The target is a type III secretion system chaperone from Chlamydiota.

Target sequence: MHEHVKKIVKVLEIELPKQEKDKSYIIEITKELEVKIFDLDPGFYFLANIASCPNEKKEDLFIYLMRANLLGQGTGRCRIGMDMKEKFLTLSYLIDYEVNYIVFKEKFEDFVNYINFWKKEILLHKEKAESSIL

Starting minibinder sequence: SEEAEKEVEKKIEEINKKIMEEVKEEGIDPDGEEFFREVLKKLLTNPDLLKFAEEKGMLEPENKNEFMALVAKVMLKFRPEYVLNQ

Folding the sequences together gives this model.
Amino acid sequence: MHEHVKKIVKVLEIELPKQEKDKSYIIEITKELEVKIFDLDPGFYFLANIASCPNEKKEDLFIYLMRANLLGQGTGRCRIGMDMKEKFLTLSYLIDYEVNYIVFKEKFEDFVNYINFWKKEILLHKEKAESSIL
Amino acid sequence: SEEAEKEVEKKIEEINKKIMEEVKEEGIDPDGEEFFREVLKKLLTNPDLLKFAEEKGMLEPENKNEFMALVAKVMLKFRPEYVLNQ
């Protein structure tokens, strides 16, 4: 895992992060695009925030996201979730077996694409809900 | 209603712990394609969730959306416990 992280941060042209106590690496691609990578040995777990959790009129959003998870619609093998403090909606991806760098890089790039997709989908959903309230 | 929201959050955490224990005991793969379907089945038959929902009036026909949103919130908080290792 450490070698994969070294290679991917070189491609991203960012500084190699130190491994956290929880065996994770924090990859800040931009200020608004951060991926946490957990070393599972074997495998890895990608985690990212994709939106703030709405304070009001969140019922339809949560049901929509639950359906996306159940049907695999627009998620691939990614999972949409929520942090324990209900501050952020999240995206995660798990592989429980060892992979080479080529596979790791492909999955990381796919994950970033899904982050951007779901950021847009959730934003559109929130804007639509606000218009209906007014 | 901040107290009511904290009560709901606390209950969700309790239910998530119980369901995750059941998932582990049954050998259900948290990464498997059927994970969310199995969790949904367990939630819809969970006595504690159903009792909590009944006490809040969520089981009334006019409140079905609130109940489904509660179920969705519980499911959105599921993540593989072994990954978070705290």
């Amino acid at each position: 895992m450490h070698e994969h992280v070294k290679k991917i941060v070189k491609v991203l042209e960012i500084e190699l992060p130190k491994q956290e106590k929880d065996k994770s690496y924090i990859i800040e691609i931009t200020k608004e695009l951060e991926v946490k990578i957990f070393d599972l040995d074997p495998g890895f777990y990608f985690l990212a925030n994709i939106a703030s959790c709405p304070n009001e009129k969140k019922e339809d959003l949560f049901i929509y996201l639950m359906r996306a998870n159940l049907l695999g619609q627009g998620t691939g093998r990614c999972r949409i979730g929520m942090d324990m403090k209900e501050k952020f909606l999240t995206l995660s991806y798990l592989i429980d077996y060892e992979v080479n760098y080529i596979v790791f890089k492909e999955k990381f790039e796919d994950f970033v694409n899904y982050i951007n997709f779901w950021k847009k989908e959730i934003l559109l959903h929130k804007e639509k809900a606000e218009s209906s309230i007014l | 209603s901040e107290e009511a929201e904290k009560e709901v959050e606390k209950k969700i955490e309790e239910i998530n712990k119980k369901i995750m224990e059941e998932v582990k005991e049954e050998g259900i793969d948290p990464d498997g394609e059927e994970f969310f379907r199995e969790v949904l089945k367990k939630l819809l038959t969970n006595p504690d969730l159903l009792k909590f929902a009944e006490e809040k009036g969520m089981l009334e026909p006019e409140n079905k959306n609130e109940f489904m949103a509660l179920v969705a919130k519980v499911m959105l908080k599921f993540r593989p416990e072994y990954v978070l290792n705290q």

All structures and binding outcomes here are computed predictions, and none comes from an experiment.

Round 1 tries p.Leu76Trp, which ranks far worse than the starting design. In the binder's fourth helix, Leu76 nestles among target residues Phe62, Leu65, Ile80, Gly81 and Met82, and its backbone hydrogen-bonds to that of Met82. With tryptophan, the model finds no reliable placement for the binder. The indole ring is hydrophobic, but probably too bulky for this pocket.

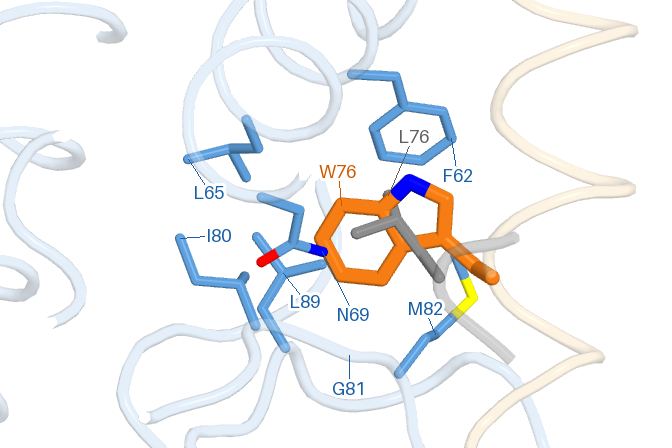
The p.Leu76Trp site, with the old side chain in gray, the new one in orange and target residues, including Phe62, Leu65 and Met82, in blue. Here and below, any dashes link polar atoms that lie close in one sampled model; the text follows the consensus of the predictions, so the two can differ.

In round 2, p.Gly32Gln is predicted to weaken binding. Gly32, in the loop before the binder's second helix, makes a backbone hydrogen bond to target Arg79, whereas glutamine only grazes target Asn69 and Leu70. Binder Pro30 also loses its bond to that arginine, and binder Glu13 and Asp31 leave target Met84 and Leu94, respectively. New contacts, including a salt bridge from binder Glu26 to target Arg67, apparently do not compensate.

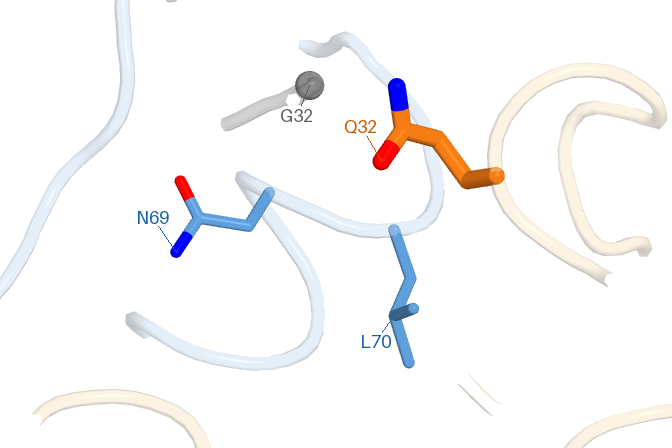
The p.Gly32Gln edit beside target Asn69 and Leu70, with the old binder overlaid on the new pose.

Round 3 brings p.Leu76Lys, and the calculation strongly disfavors it. Leucine's fit against target Phe62, Leu65 and Ile80 gives way to an uncertain binding arrangement. A likely reason is the cost of burying a charged amine among nonpolar side chains.

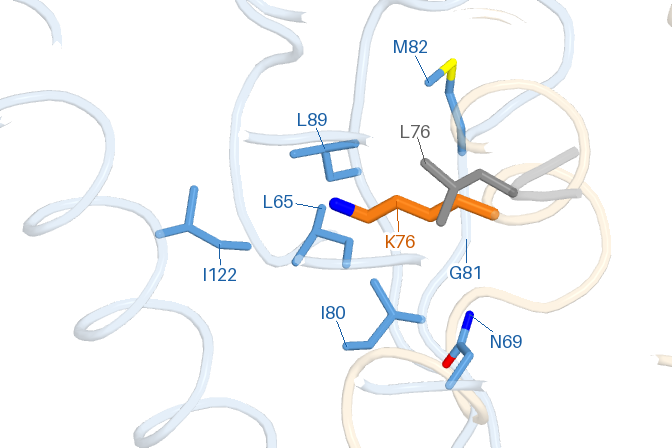
The p.Leu76Lys variant placed on the earlier pose, near target Leu65, Ile80 and Met82.

With p.Gly32Ser in round 4, predicted affinity rises sharply. Serine makes no lasting target contact, and the backbone bonds from binder positions 30 and 32 to target Arg79 disappear, as do two contacts with target Met84. Nonpolar packing grows elsewhere: binder Phe36 reaches target Leu70, binder Leu40 reaches target Met66, and binder Ala69 reaches target Ile63. Serine may restrain the loop and seat the helices better, in a way the longer glutamine cannot. The edit is carried forward into the best design so far.

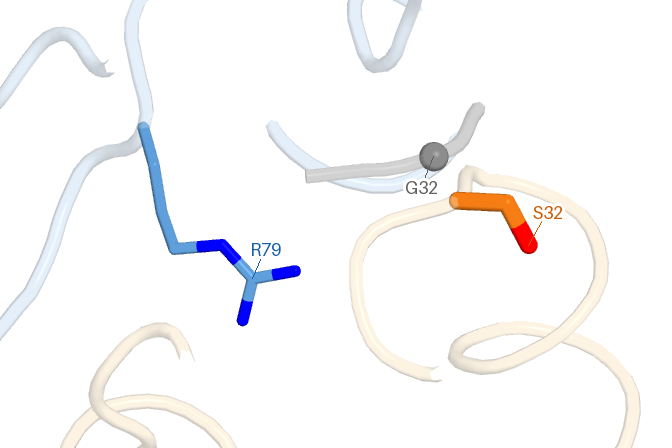
A close view of p.Gly32Ser with target Arg79.

Round 5 tests p.Pro80Leu, which makes the design much less likely to bind, by the model. Pro80, in the binder's fourth helix, rests on target Tyr45 and Leu94. Leucine keeps Tyr45 but trades Leu94 for target Leu47. Binder Leu40 loses target Met66 and binder Tyr82 loses target Leu40, while new polar contacts include a salt bridge from binder Asp31 to target Arg77. The binder appears to shift at the expense of useful packing.

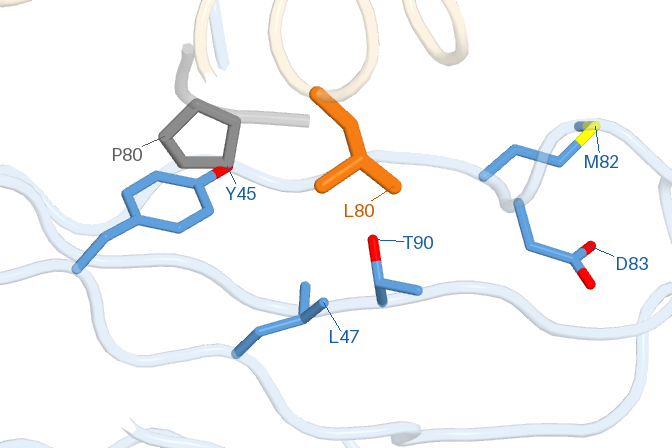
The p.Pro80Leu edit near target Tyr45 and Leu47, with the old binder superimposed on the new pose.

The edit in round 6, p.Leu76Arg, is predicted to weaken binding greatly. No dependable complex emerges once leucine's contacts with the target pocket around Phe62 and Ile80 are given up. Arginine is both long and charged, and either property could keep it out.

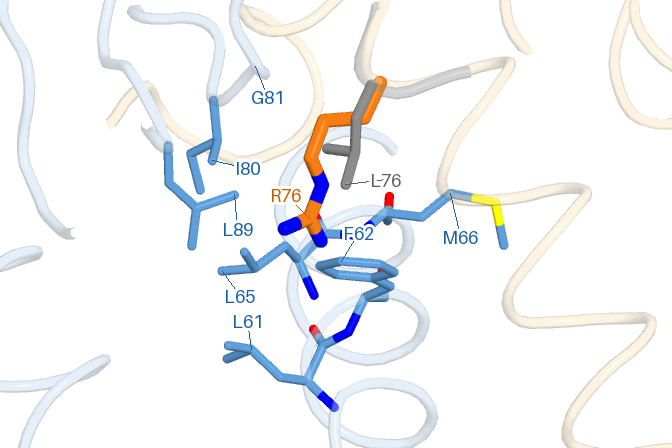
The p.Leu76Arg variant on the earlier pose, among target Phe62, Leu65, Met66 and Ile80.

In round 7, p.Leu76Gln ranks far below the best design so far. Glutamine is uncharged and fairly close to leucine in size, yet the binder no longer settles convincingly on the target. This suggests that polarity is costly in itself, since an amide needs hydrogen-bond partners that the side chains of target Phe62 and Leu65 cannot supply.

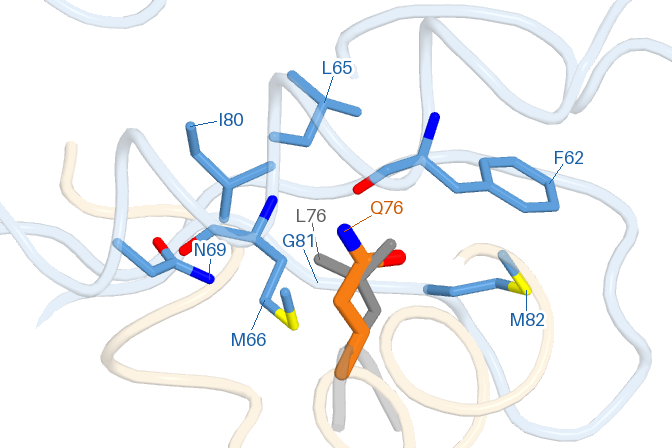
Target Phe62, Leu65 and Met82 around p.Leu76Gln, with the variant overlaid on the earlier pose.

Round 8 makes the edit p.Gln86Ile, and predicted affinity falls steeply. Gln86, the binder's C-terminal residue, lies against target Leu40. Isoleucine might seem a natural partner for a leucine, but the model cannot place this variant with confidence. The single original contact does not explain so large an effect.

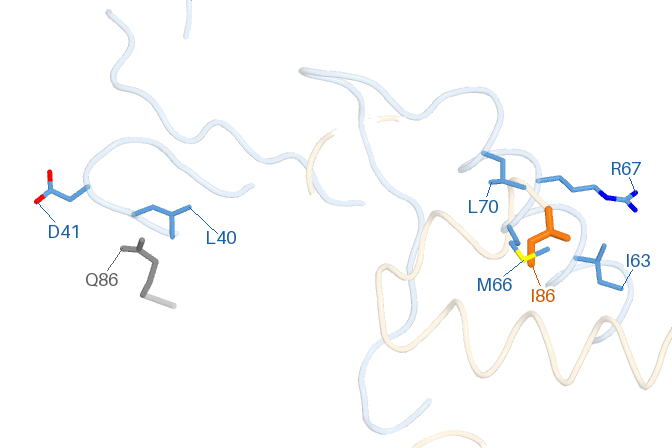
The p.Gln86Ile variant set on the earlier pose, with target residues including Leu40, Asp41 and Met66.

In round 9, p.Lys73His is heavily disfavored by the calculation. Lys73, in the binder's fourth helix, lays its chain along target Phe62, Met82 and Glu86 and forms a salt bridge with that glutamate. The histidine variant has no well-defined bound position. Being shorter and mostly neutral, histidine probably reproduces neither the reach nor the charge pairing.

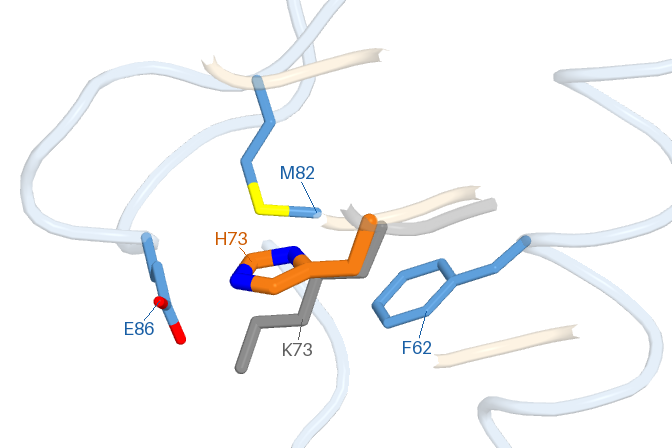
The p.Lys73His variant on the earlier pose, beside target Phe62, Met82 and Glu86.

Round 10 tries p.Leu76Glu, leaving the design far less likely to bind, by the model. Where leucine fills the space between target Phe62, Leu65 and Met82, glutamate yields no trustworthy complex. Stripping water from a carboxylate is expensive, and the pocket seems no more hospitable to negative charge than to positive.

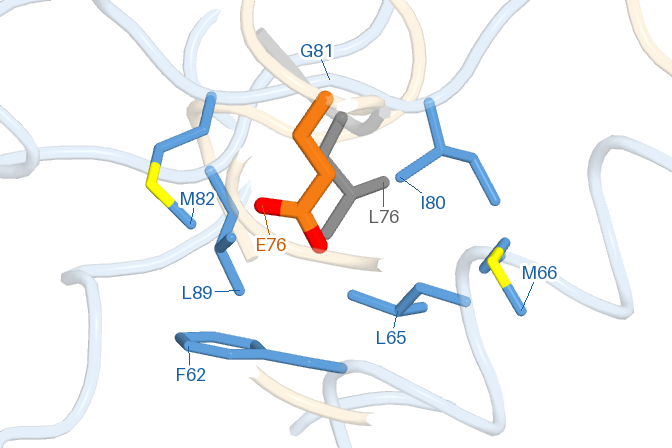
The p.Leu76Glu variant superimposed on the earlier pose, with target Phe62, Leu65, Ile80 and Met82.

With p.Tyr82Phe, round 11 gives a design that ranks much worse. Tyr82, late in the binder's fourth helix, touches target Leu40, Leu94 and Asp96 and hydrogen-bonds to the backbone of target Pro42. Phenylalanine lacks only the hydroxyl, yet the binder's placement becomes uncertain. That hydrogen bond may help locate this end of the helix.

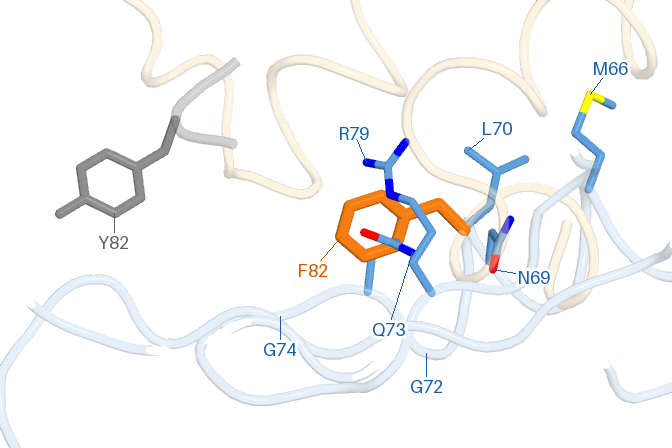
The p.Tyr82Phe variant laid over the earlier pose, with target Met66, Asn69, Leu70 and Arg79.

Round 12 introduces p.Ala69Leu, which is predicted to weaken binding severely. Ala69 faces target Glu59 and Ile63 from the binder's fourth helix, and with leucine no reliable docking is found. The helices probably approach too closely here to accommodate a large, branched side chain.

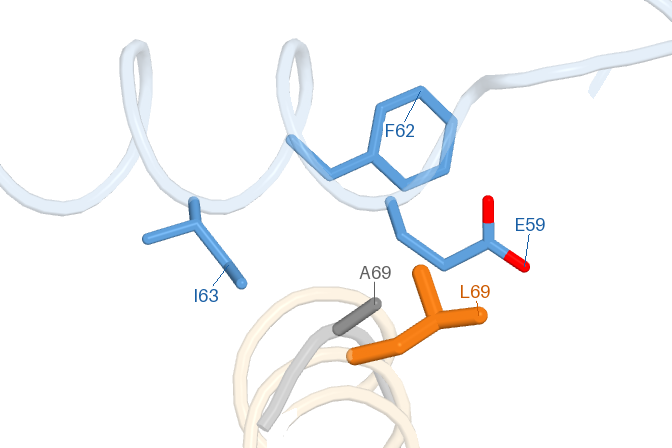
A close view of p.Ala69Leu with target Glu59, Phe62 and Ile63.

In round 13, p.Pro80Met leaves predicted affinity essentially unchanged. Methionine keeps proline's contact with target Tyr45 but not with target Leu94. Binder Glu81 gains target Met84 and binder Leu84 gains target Tyr45, while binder Tyr82 loses its packing. Proline is therefore replaceable, and flexible methionine may adapt where branched leucine does not. The best design so far keeps Pro80.

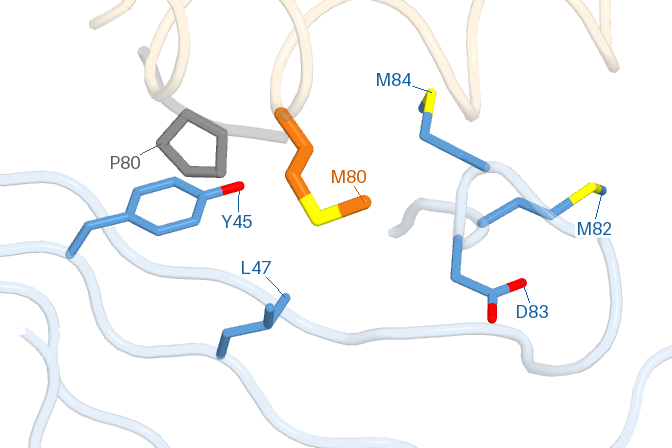
The p.Pro80Met edit near target Tyr45, Leu47 and Met84, with the old binder overlaid on the new pose.

Round 14 tests p.Leu76Thr, and it ranks far worse. The model again fails to settle on a complex without leucine against target Phe62, Leu65 and Ile80. Threonine is shorter, partly polar and less suited to a helix, so it probably leaves the pocket underfilled.

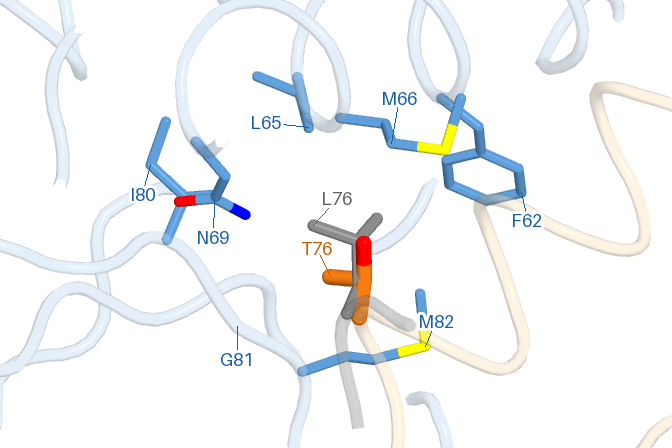
The p.Leu76Thr site among target Phe62, Leu65, Ile80 and Met82.

In round 15, p.Gln86Asn is disfavored by the calculation. Asparagine keeps the amide but is one methylene shorter, and it does not sustain glutamine's contact with target Leu40. Binder Tyr82 also comes away from target Asp96. Together with the isoleucine result, this hints that both length and polarity matter at the terminus.

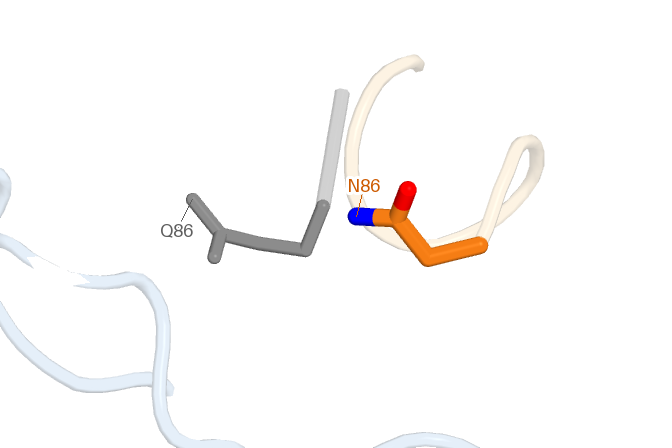
The p.Gln86Asn edit, with the old binder laid over the new pose and no target residue near enough to draw.

Round 16 brings p.Phe78Val, and predicted affinity falls. Phe78, in the binder's fourth helix, only brushes target Arg79, and valine has no persistent target contact. Binder Leu76 and Lys77 both lose packing against target Met82, and binder Phe36 leaves target Arg79, although binder Leu84 gains target Phe38. The ring may act indirectly, by supporting nearby interface residues.

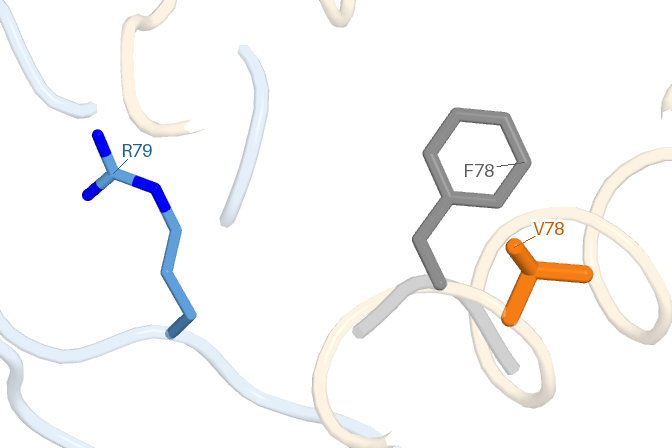
A close view of p.Phe78Val with target Arg79.

In round 17, p.Phe36Asp is predicted to strengthen binding. Phe36, in the binder's second helix, lies across target Met66, Asn69, Leu70 and Arg79, and aspartate exchanges this packing for a salt bridge with that arginine. Binder Glu33 gains a hydrogen bond to the backbone of target Gly72, and binder Phe78 meets target Met84. Binder Pro80 and Tyr82 lose some packing, and the binder's own Arg79 comes close to the like charge of target Arg79. Charge pairing seems to suit this partly polar patch better than a ring does, though the wider rearrangement may contribute. The edit is kept.

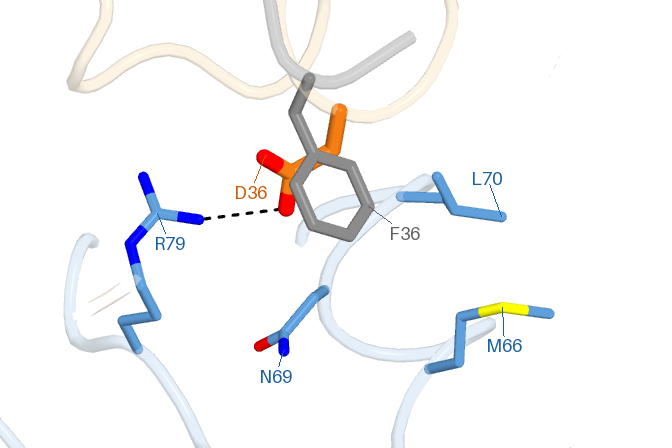
The p.Phe36Asp site with target Met66, Asn69, Leu70 and Arg79.

The best design overall is p.Gly32Ser/p.Phe36Asp, which ranks far better than the start and has a confidently predicted interface.

Final sequence: SEEAEKEVEKKIEEINKKIMEEVKEEGIDPDSEEFDREVLKKLLTNPDLLKFAEEKGMLEPENKNEFMALVAKVMLKFRPEYVLNQ

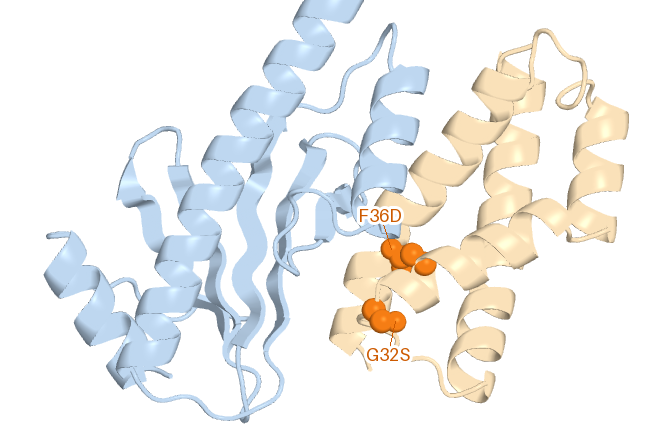
The whole final complex, with the target in pale blue, the binder in pale orange and the side chains of p.Gly32Ser/p.Phe36Asp as orange spheres.

Against this target, the predictions favor a binder anchored by its fourth helix. Binder position 76 calls for a medium-sized aliphatic side chain in the pocket of target Phe62, Leu65, Ile80 and Gly81, where leucine far outranks every bulky, polar or charged replacement tried. Binder Ala69 and Ala72 lie close against the target helix bearing Ile63, and at position 69 staying small is favored. A long, positive side chain suits binder position 73, which joins binder Lys77 in pairing with target Glu86.

Beside that anchor, the predictions favor serine over glycine or glutamine at binder position 32, and aspartate at position 36 facing target Arg79. They also favor keeping binder Phe78, Tyr82 and Gln86, with proline or methionine rather than leucine at position 80. These C-terminal preferences are less well explained: they come from designs that still carry Phe36, and neither Tyr82 nor Gln86 is among the final design's main contacts. The clearest things to avoid, by the model, are disturbing the binder's Leu76 anchor, crowding position 69 and giving up the reach and charge of Lys73.